Student: How does a binder grip a surface crowded with arginine and lysine, with hydrophobic side chains scattered among them? That is the problem at this site on a Vibrio phosphate ABC transporter substrate-binding protein.

The target is: MHSRWLALTILFIWPICYAEDFAVITFNNELQPLRANQVKMLYRGRLNHLEGIAIKLADLPDNSPIRQQFYQALLNKTPSQMNMIWARQSFSGQSSAPYELENDSVSDVMDWLINNPNGVAYLPASLLPADVNVLYTLNN

The starting minibinder, of 86 residues, is: DAFVEYLKATSPIPDKALELVEIFSELGVPDIPYDTMEVLDERLDELYEKYGFPAEGASEDDANLIKSIEEVIKKAERYIDEIEAQ

Backbone model:
């Protein structure tokens, strides 16, 4: 006599994949924009000078999801793979690993760049402050 | 481009590859040293992931391949350093 239909409206939440663009940045306004292969070589320890200037690199903390996304987009490497690459480069005397920031905040990146005139760092492009020299935009 | 694809697959890396990096770099093909480095670094990464660093347990063939790759990388690196010193 009574058919009870429970219409369960199942909300299928499709995962929204956010492709994050990155900017590789410096406060050295004399540095010119980079090609993709130069940025790749900087962050794998194969290049340490630009335009005759010794470059210091910053890196976000090892546990930063932003750092993981950056290296995946730039080099198609996991954090573990990048740690192996940098360990190899450091042991061989090729390069020193990037300076690891304490936090993955815009303020920590900016403070480090202020204190390191030939420093290069990265941030999500959406988080860039004004008046920074953008050397490269990584479209993910 | 053909040269870069050749480097992805050769085993071992022949002496001709060293010569071609030098020729292309001197002719002012600026991407050749960088593309050479990128391709050979990927192969080197795979070998060191397989054996660990410094790959002491590698087979004779893979040890020779690592040595050959590193020789070409060193040549390409020299030209890159000259370019970036300017």
């Amino acid at each position: 006599m009574h058919s009870r239909w429970l219409a369960l409206t199942i909300l299928f939440i499709w995962p929204i994949c956010y492709a994050e663009d990155f900017a590789v940045i410096t406060f050295n306004n004399e540095l010119q924009p980079l090609r993709a292969n130069q940025v790749k070589m900087l962050y794998r320890g194969r290049l340490n000078h630009l335009e005759g200037i010794a470059i210091k690199l910053a890196d976000l903390p090892d546990n930063s999801p932003i750092r993981q996304q950056f290296y995946q987009a730039l080099l198609n490497k996991t954090p573990s793979q990048m740690n192996m690459i940098w360990a190899r480069q450091s042991f061989s005397g090729q390069s020193s690993a990037p300076y690891e920031l304490e936090n993955d905040s815009v303020s920590d990146v900016m403070d480090w760049l202020i204190n390191n005139p030939n420093g290069v760092a990265y941030l999500p492009a959406s988080l860039l402050p004004a008046d920074v020299n953008v050397l490269y935009t990584l479209n993910n | 481009d053909a040269f870069v694809e050749y480097l992805k697959a050769t085993s071992p890396i022949p002496d001709k590859a060293l010569e071609l990096v030098e020729i292309f770099s001197e002719l002012g093909v600026p991407d050749i040293p960088y593309d050479t480095m990128e391709v050979l670094d990927e192969r080197l990464d795979e070998l060191y992931e397989k054996y660990g660093f410094p790959a002491e347990g590698a087979s004779e063939d893979d040890a020779n391949l690592i040595k050959s790759i590193e020789e070409v990388i060193k040549k390409a690196e020299r030209y890159i350093d000259e370019i970036e010193a300017q």

Tutor: The starting design offers acids from helix 3: its E38 pairs with target K40, its D41 with target R44 and R46, and its D45 with target R44, K77 and R88. On helix 4, binder E84 meets a target loop. All structures and binding effects here are computed predictions, not measurements.

Student: Does editing the binder with P30I, E42D, E70M and E71K improve or worsen binding?

Tutor: It improves predicted binding, and this becomes the incumbent, the design that further edits build on. The shorter D42 keeps its salt bridge to target K77, loop residue I30 grazes target R35, and binder E38 now also packs against target K40. Positions 70 and 71 make no steady contact. No single edit can take the credit.

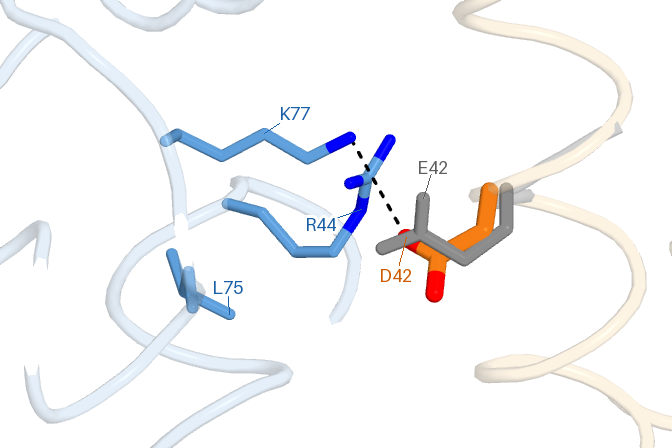
E42D beside target R44, L75 and K77, with the old side chain gray, the new one orange and target residues blue. These views use one predicted model apiece and draw its polar contacts as dashes; some don't hold up in repeat predictions, and the text doesn't count them.

Student: Does the Y34M, D41N, E84R variant bind less or more avidly than the incumbent?

Tutor: Far less avidly, by prediction, with no reliable placement on the target. Binder Y34 normally lies against target N37 and M41. Removing two interface acids and adding an arginine plausibly suits this basic site poorly.

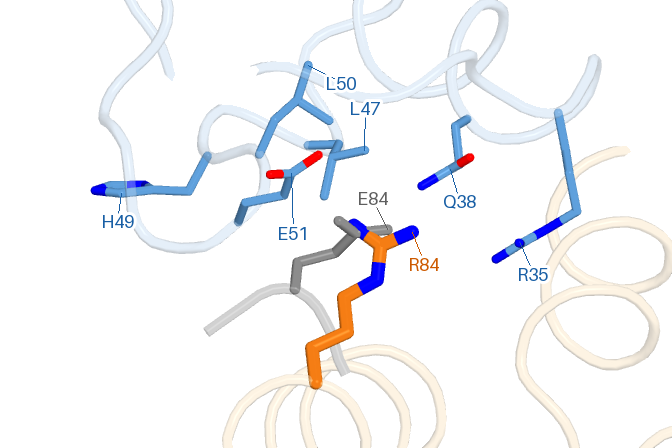
E84R near target Q38, L47 and E51.

Student: Do E38D, M70E and E77Q leave the target bound more firmly?

Tutor: No, about as firmly in the model, so the incumbent stays. Binder D38 still pairs with target K40, though with less packing. On helix 4, position 77 trades a hydrogen bond to target Q94 for one to the backbone of target R46.

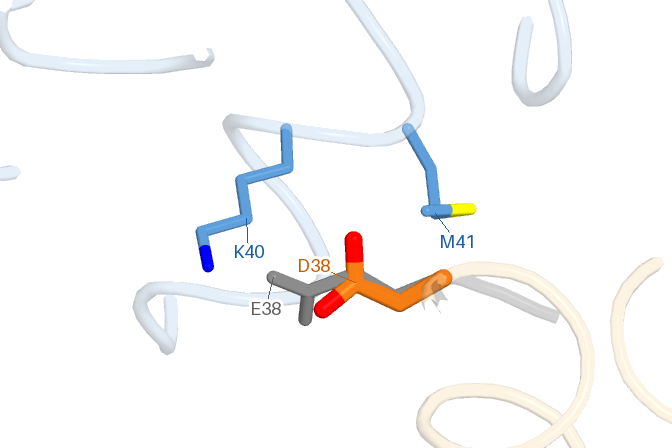
E38D beside target K40 and M41.

Student: True or false: L44R, Y48F and E84A would outperform the incumbent.

Tutor: False, the variant is predicted to underperform badly, and its pose is uncertain. Alanine cannot make binder E84's side-chain hydrogen bond to target Q38, and an arginine near target R46 may be repelled.

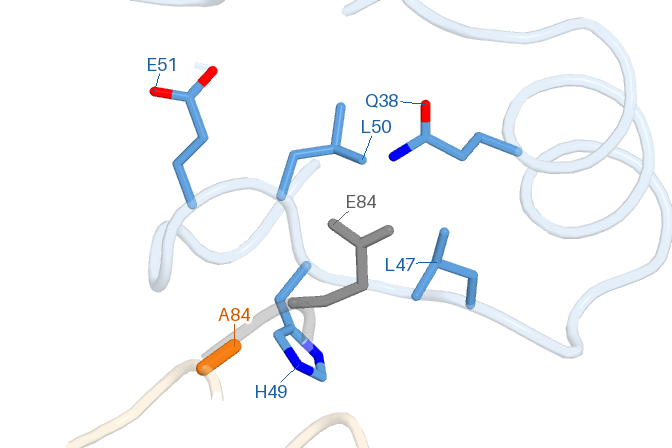
E84A, laid onto the earlier design's pose, near target Q38 and L47.

Student: I'm worried D35S, Y48D and E49L might wreck binding. Should I be?

Tutor: Yes, binding is predicted to worsen. On helix 3, D48 forms a salt bridge with target R88 where the tyrosine packed, and L49 loses the hydrogen bond to target Q81. Binder D31 also lets go of target R35 and N37. The new charge pair apparently cannot compensate.

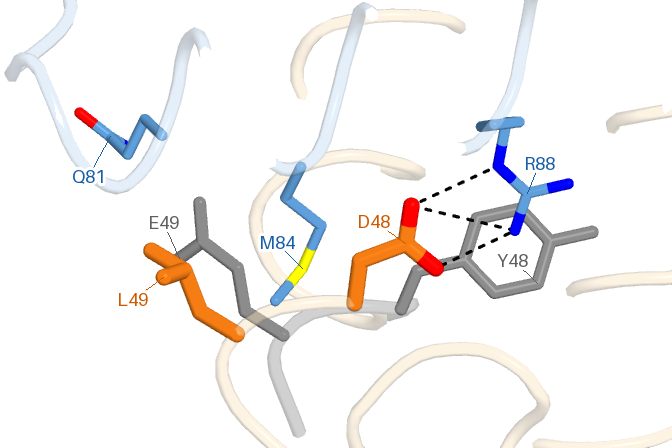
E49L and Y48D with target Q81, M84 and R88.

Student: Do I30V, E38D and Y48D improve or worsen binding?

Tutor: They worsen it in the prediction. Binder D48 again pairs with target R88, while binder D45 loses its own bridge to that arginine. The acids may compete, whereas an aromatic ring can lie against arginine and leave its charge available.

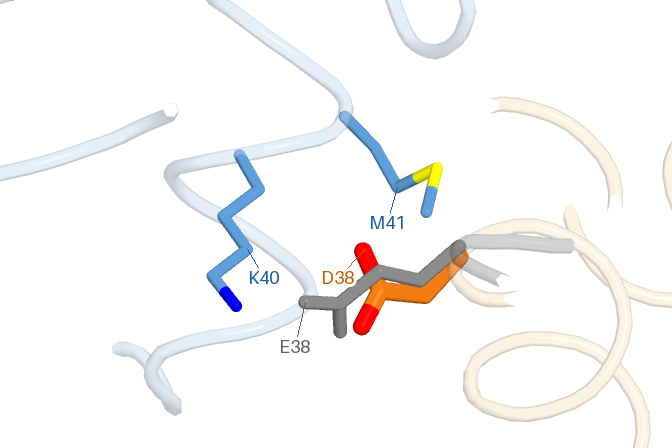
E38D with target K40 and M41.

Student: With E38K, E49D, F53L and A85E, is binding less or more avid?

Tutor: Much less avid, as modelled. Binder K38 forfeits the salt bridge to target K40 and puts like charges together. The shorter D49 loses its hydrogen bond to target Q81. Those losses may dominate, since loop residue L53 still packs against target R88 and F91, and E85 gains a hydrogen bond to target H49.

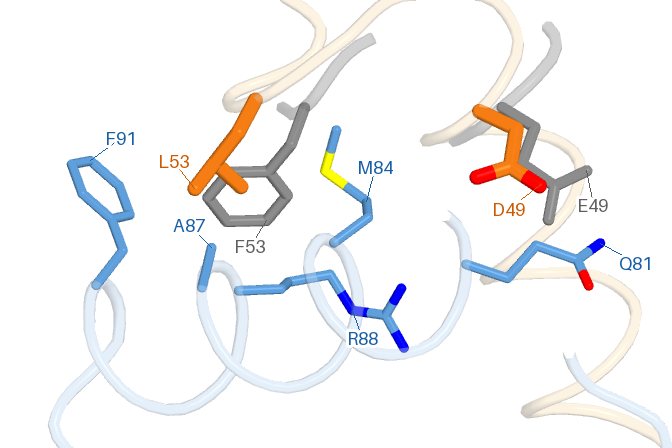
F53L and E49D among target Q81, M84, R88 and F91.

Student: Is the target held more firmly after I30L, E38D and E84Q?

Tutor: No, less firmly, the model says. Binder E84 hydrogen-bonds to target Q38, rests on target L47 and pairs its backbone with target E51 and G52. Q84 exchanges all that for a hydrogen bond to the backbone of target H49, suggesting that similar size is not enough here.

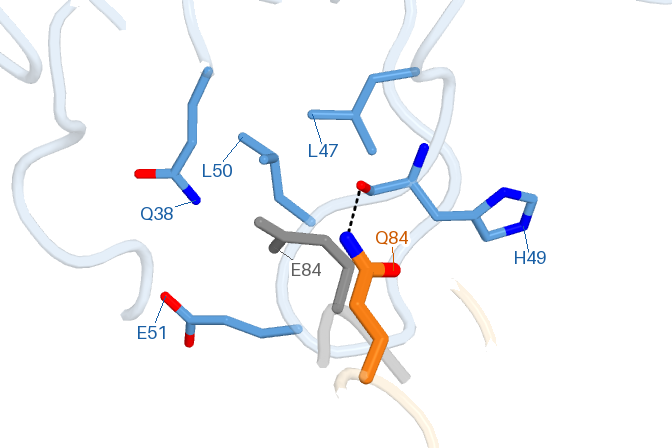
E84Q near target Q38, L47, H49 and E51.

Student: True or false: D31L, D45E, Y48F and I80M would beat the incumbent.

Tutor: False, they are expected to fall far short. Binder E45 keeps the bridge to target R88 but loses those to target R44 and K77, so length seems to matter as well as charge. L31 also gives up a salt bridge to target R35, while F48 and M80 retain their packing.

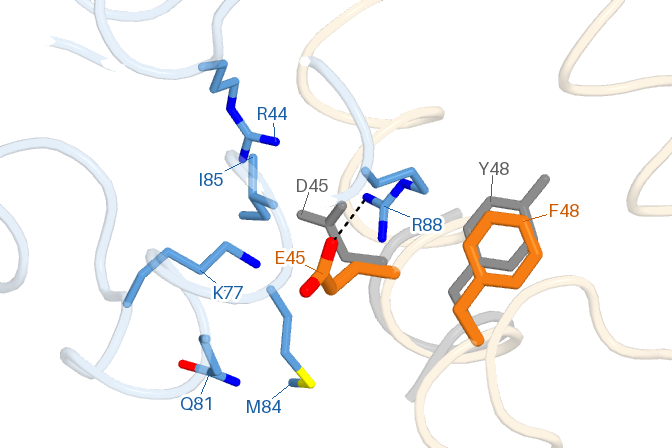
D45E and Y48F with target R44, K77, I85 and R88.

Student: Should I worry about E38Q, Y48L, E84R and Q86Y?

Tutor: Yes, predicted binding worsens sharply, and no trustworthy complex emerges. Losing the acids that face target K40 and Q38, along with the ring against target R88, is a plausible cause.

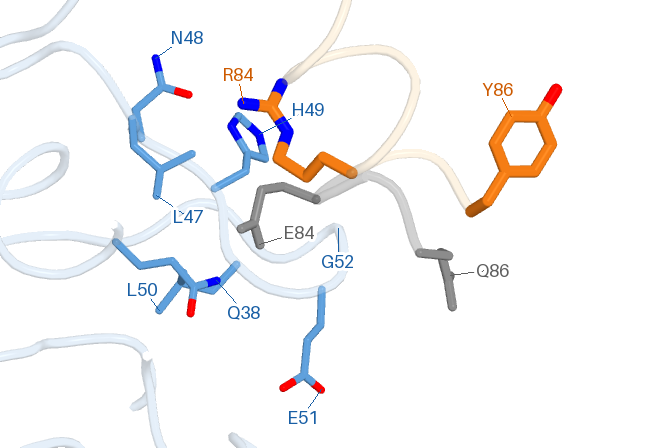
E84R and Q86Y near target Q38, L47, E51 and G52.

Student: Do E22K, E26K, E38D and Q86L help or hurt?

Tutor: They hurt predicted binding. Contacts change little: D38 keeps its bridge to target K40, K26 on helix 2 skims target R35 and E51, and the terminal L86 has no steady partner. The two charge reversals may weaken the overall attraction to this basic site.

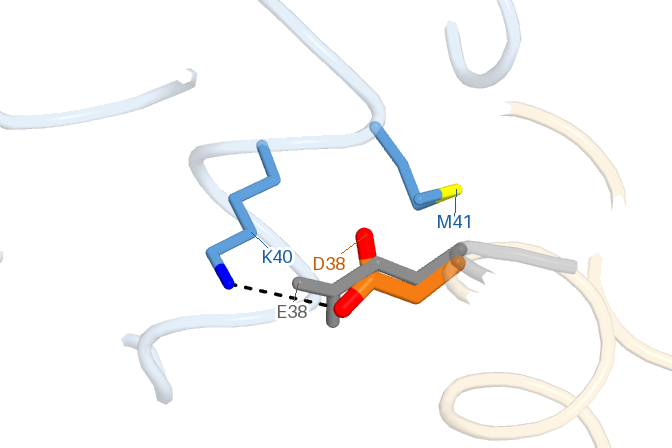
E38D next to target K40 and M41.

Student: Does the Y34V, D45H, I80M variant bind less or more avidly?

Tutor: Far less avidly in the model, which cannot place it with confidence. Histidine is bulky and mostly neutral, so it probably cannot replace binder D45 among three basic side chains, though the other edits may contribute.

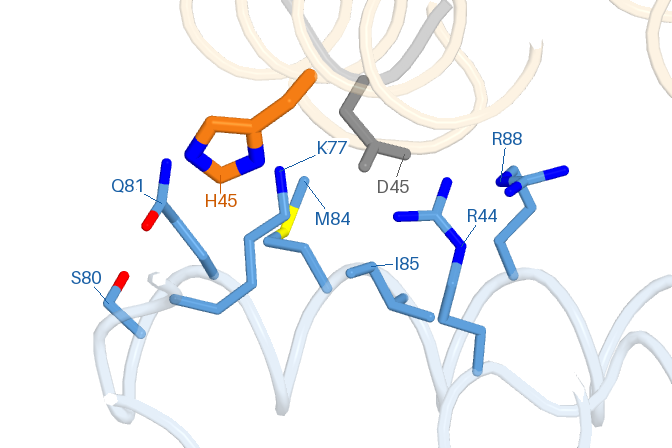
D45H among target R44, K77, I85 and R88.

Student: Do D1S, E56P and E77Q give a firmer hold?

Tutor: Yes, a firmer predicted hold, and this becomes the incumbent. Binder Q77 leaves target Q94 to pack against target R46 and hydrogen-bond to its backbone. S1 and P56 sit in loops without steady target contact. E77Q also appears in the earlier tied round, so its companions may matter; proline could stiffen its loop.

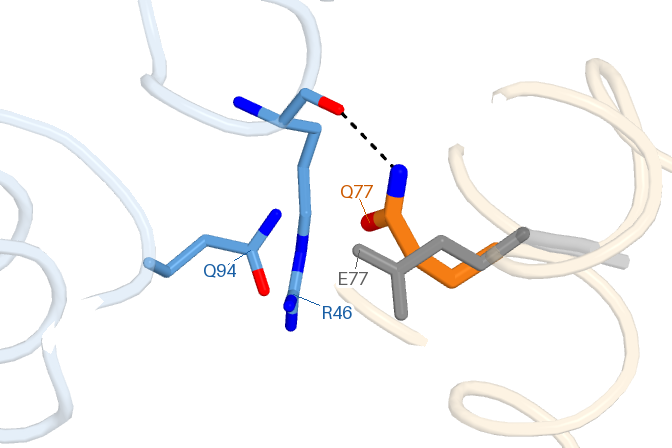
E77Q with target R46 and Q94.

Student: True or false: D42E, S59D and Q77K would outperform this incumbent.

Tutor: False, they are predicted to underperform. Binder K77 leaves target R46 for target Q94, perhaps through repulsion, and binder E84 loses its hydrogen bond to target Q38. E42 still pairs with the target's own K77, and D59 makes no lasting contact.

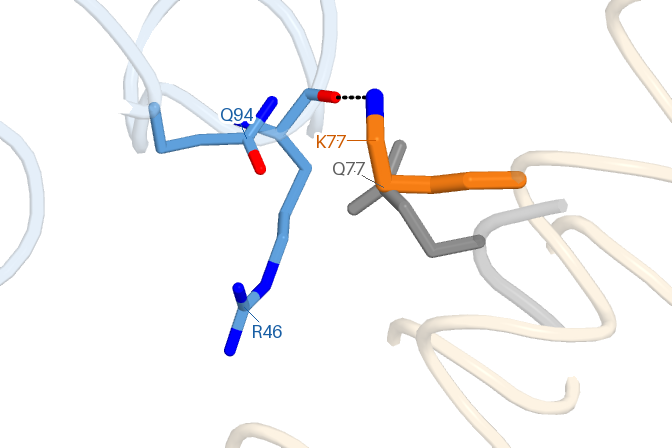
Q77K with target R46 and Q94.

Student: Might P14I, K67I, Q77E and Q86L wreck binding?

Tutor: Yes, it is predicted to worsen greatly. The contacts don't explain this: binder E77 forms a salt bridge with target R46, L86 brushes target E51, and positions 14 and 67 stay off the interface.

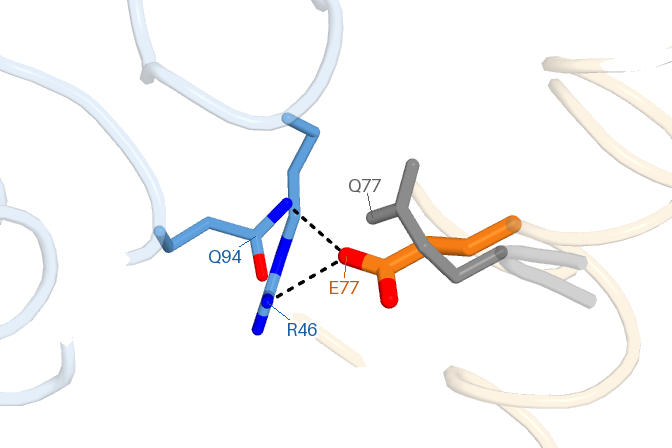
Q77E with target R46 and Q94.

Student: Do D41L, D45M and F53L improve or worsen things?

Tutor: They worsen predicted binding severely, leaving no dependable pose. Hydrophobic side chains cannot replace the aspartates' salt bridges to target R44, R46, K77 and R88, which is the likeliest explanation.

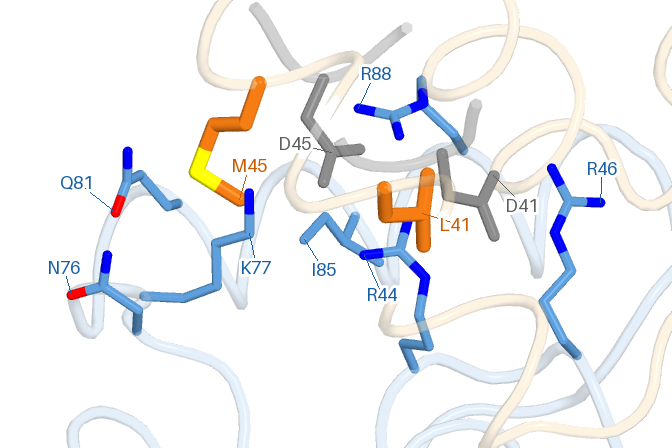
D45M and D41L, laid onto the earlier design's pose, with target R44, R46, K77 and R88.

Student: Is binding less or more avid with D41S, E84K and Q86L?

Tutor: Far less avid, by prediction. Binder S41 hydrogen-bonds to target R46, but the salt bridges there are gone. K84 rests against target H49, having lost the glutamate's network. Both changes plausibly cost binding.

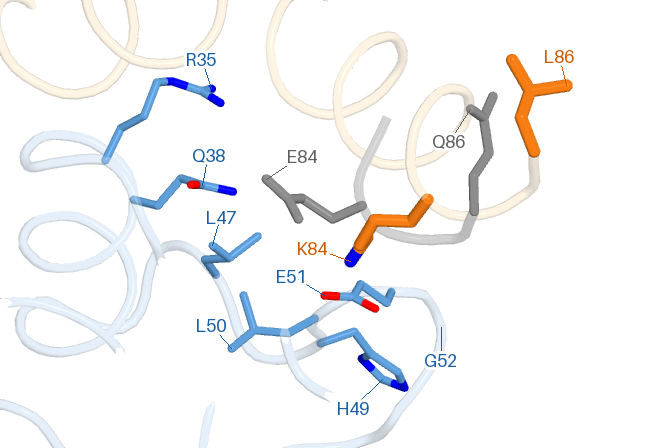
E84K and Q86L near target Q38, H49, E51 and G52.

Student: Do Y48E, E49T and D81Y leave the target more firmly bound?

Tutor: No, much less firmly in the model. Binder E48 pairs with target R88, and Y81 on helix 4 engages target L47, N48 and H49. But T49 loses target Q81, binder D42 loses target K77, and binder M37 loses target R46. The new contacts seem to come at the expense of established ones.

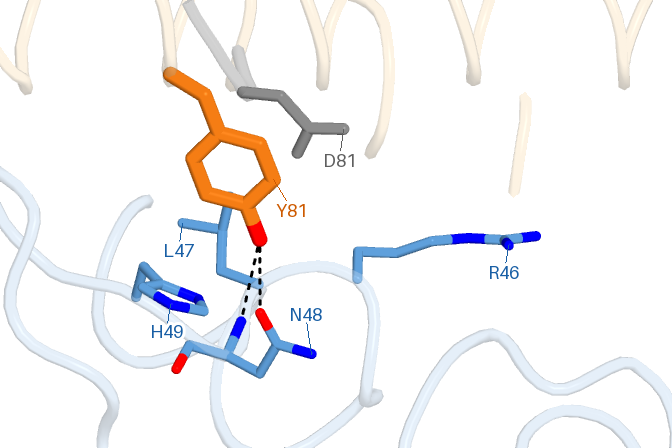
D81Y beside target R46, L47, N48 and H49.

Student: True or false: Y34F, D42N and Q77L would outdo the incumbent.

Tutor: False, predicted binding is weaker. Binder F34 packs more broadly, but N42 reduces the salt bridge with target K77 to a hydrogen bond, and L77 cannot bond to the backbone of target R46. Extra packing apparently does not repay the polar losses.

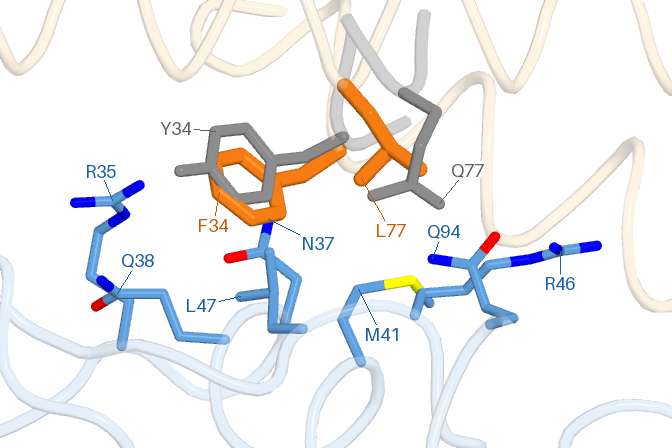
Y34F and Q77L with target N37, Q38, M41, R46 and L47.

Student: Which design is best overall?

Tutor: The predictions favor the one carrying P30I, E42D, E70M and E71K, plus D1S, E56P and E77Q: SAFVEYLKATSPIPDKALELVEIFSELGVIDIPYDTMEVLDDRLDELYEKYGFPAPGASEDDANLIKSIMKVIKKAQRYIDEIEAQ

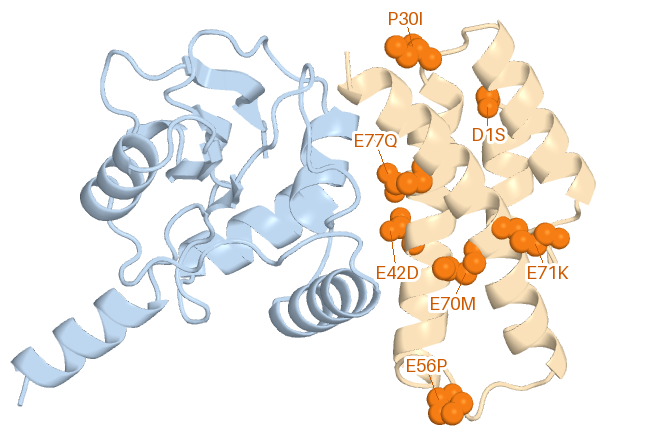
The final complex, with the target pale blue, the binder pale orange and side chains that differ from the start as orange spheres.

Student: So what does this target want from a binder?

Tutor: Every round combines edits, so individual preferences are inferences. The predictions favor an acidic helix 3, centered on aspartates at 41 and 45 facing target R44, R46, K77 and R88. Binder acids at 38 and 42 support them, and E49 reaches target Q81. Binder Y34 and M37 supply packing at one end, with aromatic Y48 and F53 against target R88 at the other. On helix 4, the predictions favor E84 against target Q38 and the neighboring loop and, more tentatively, Q77 against target R46.

They disfavor neutralizing or reversing the interface acids, lengthening D45, swapping the ring at 48 for another acid, and trading polar contacts for extra hydrophobic packing.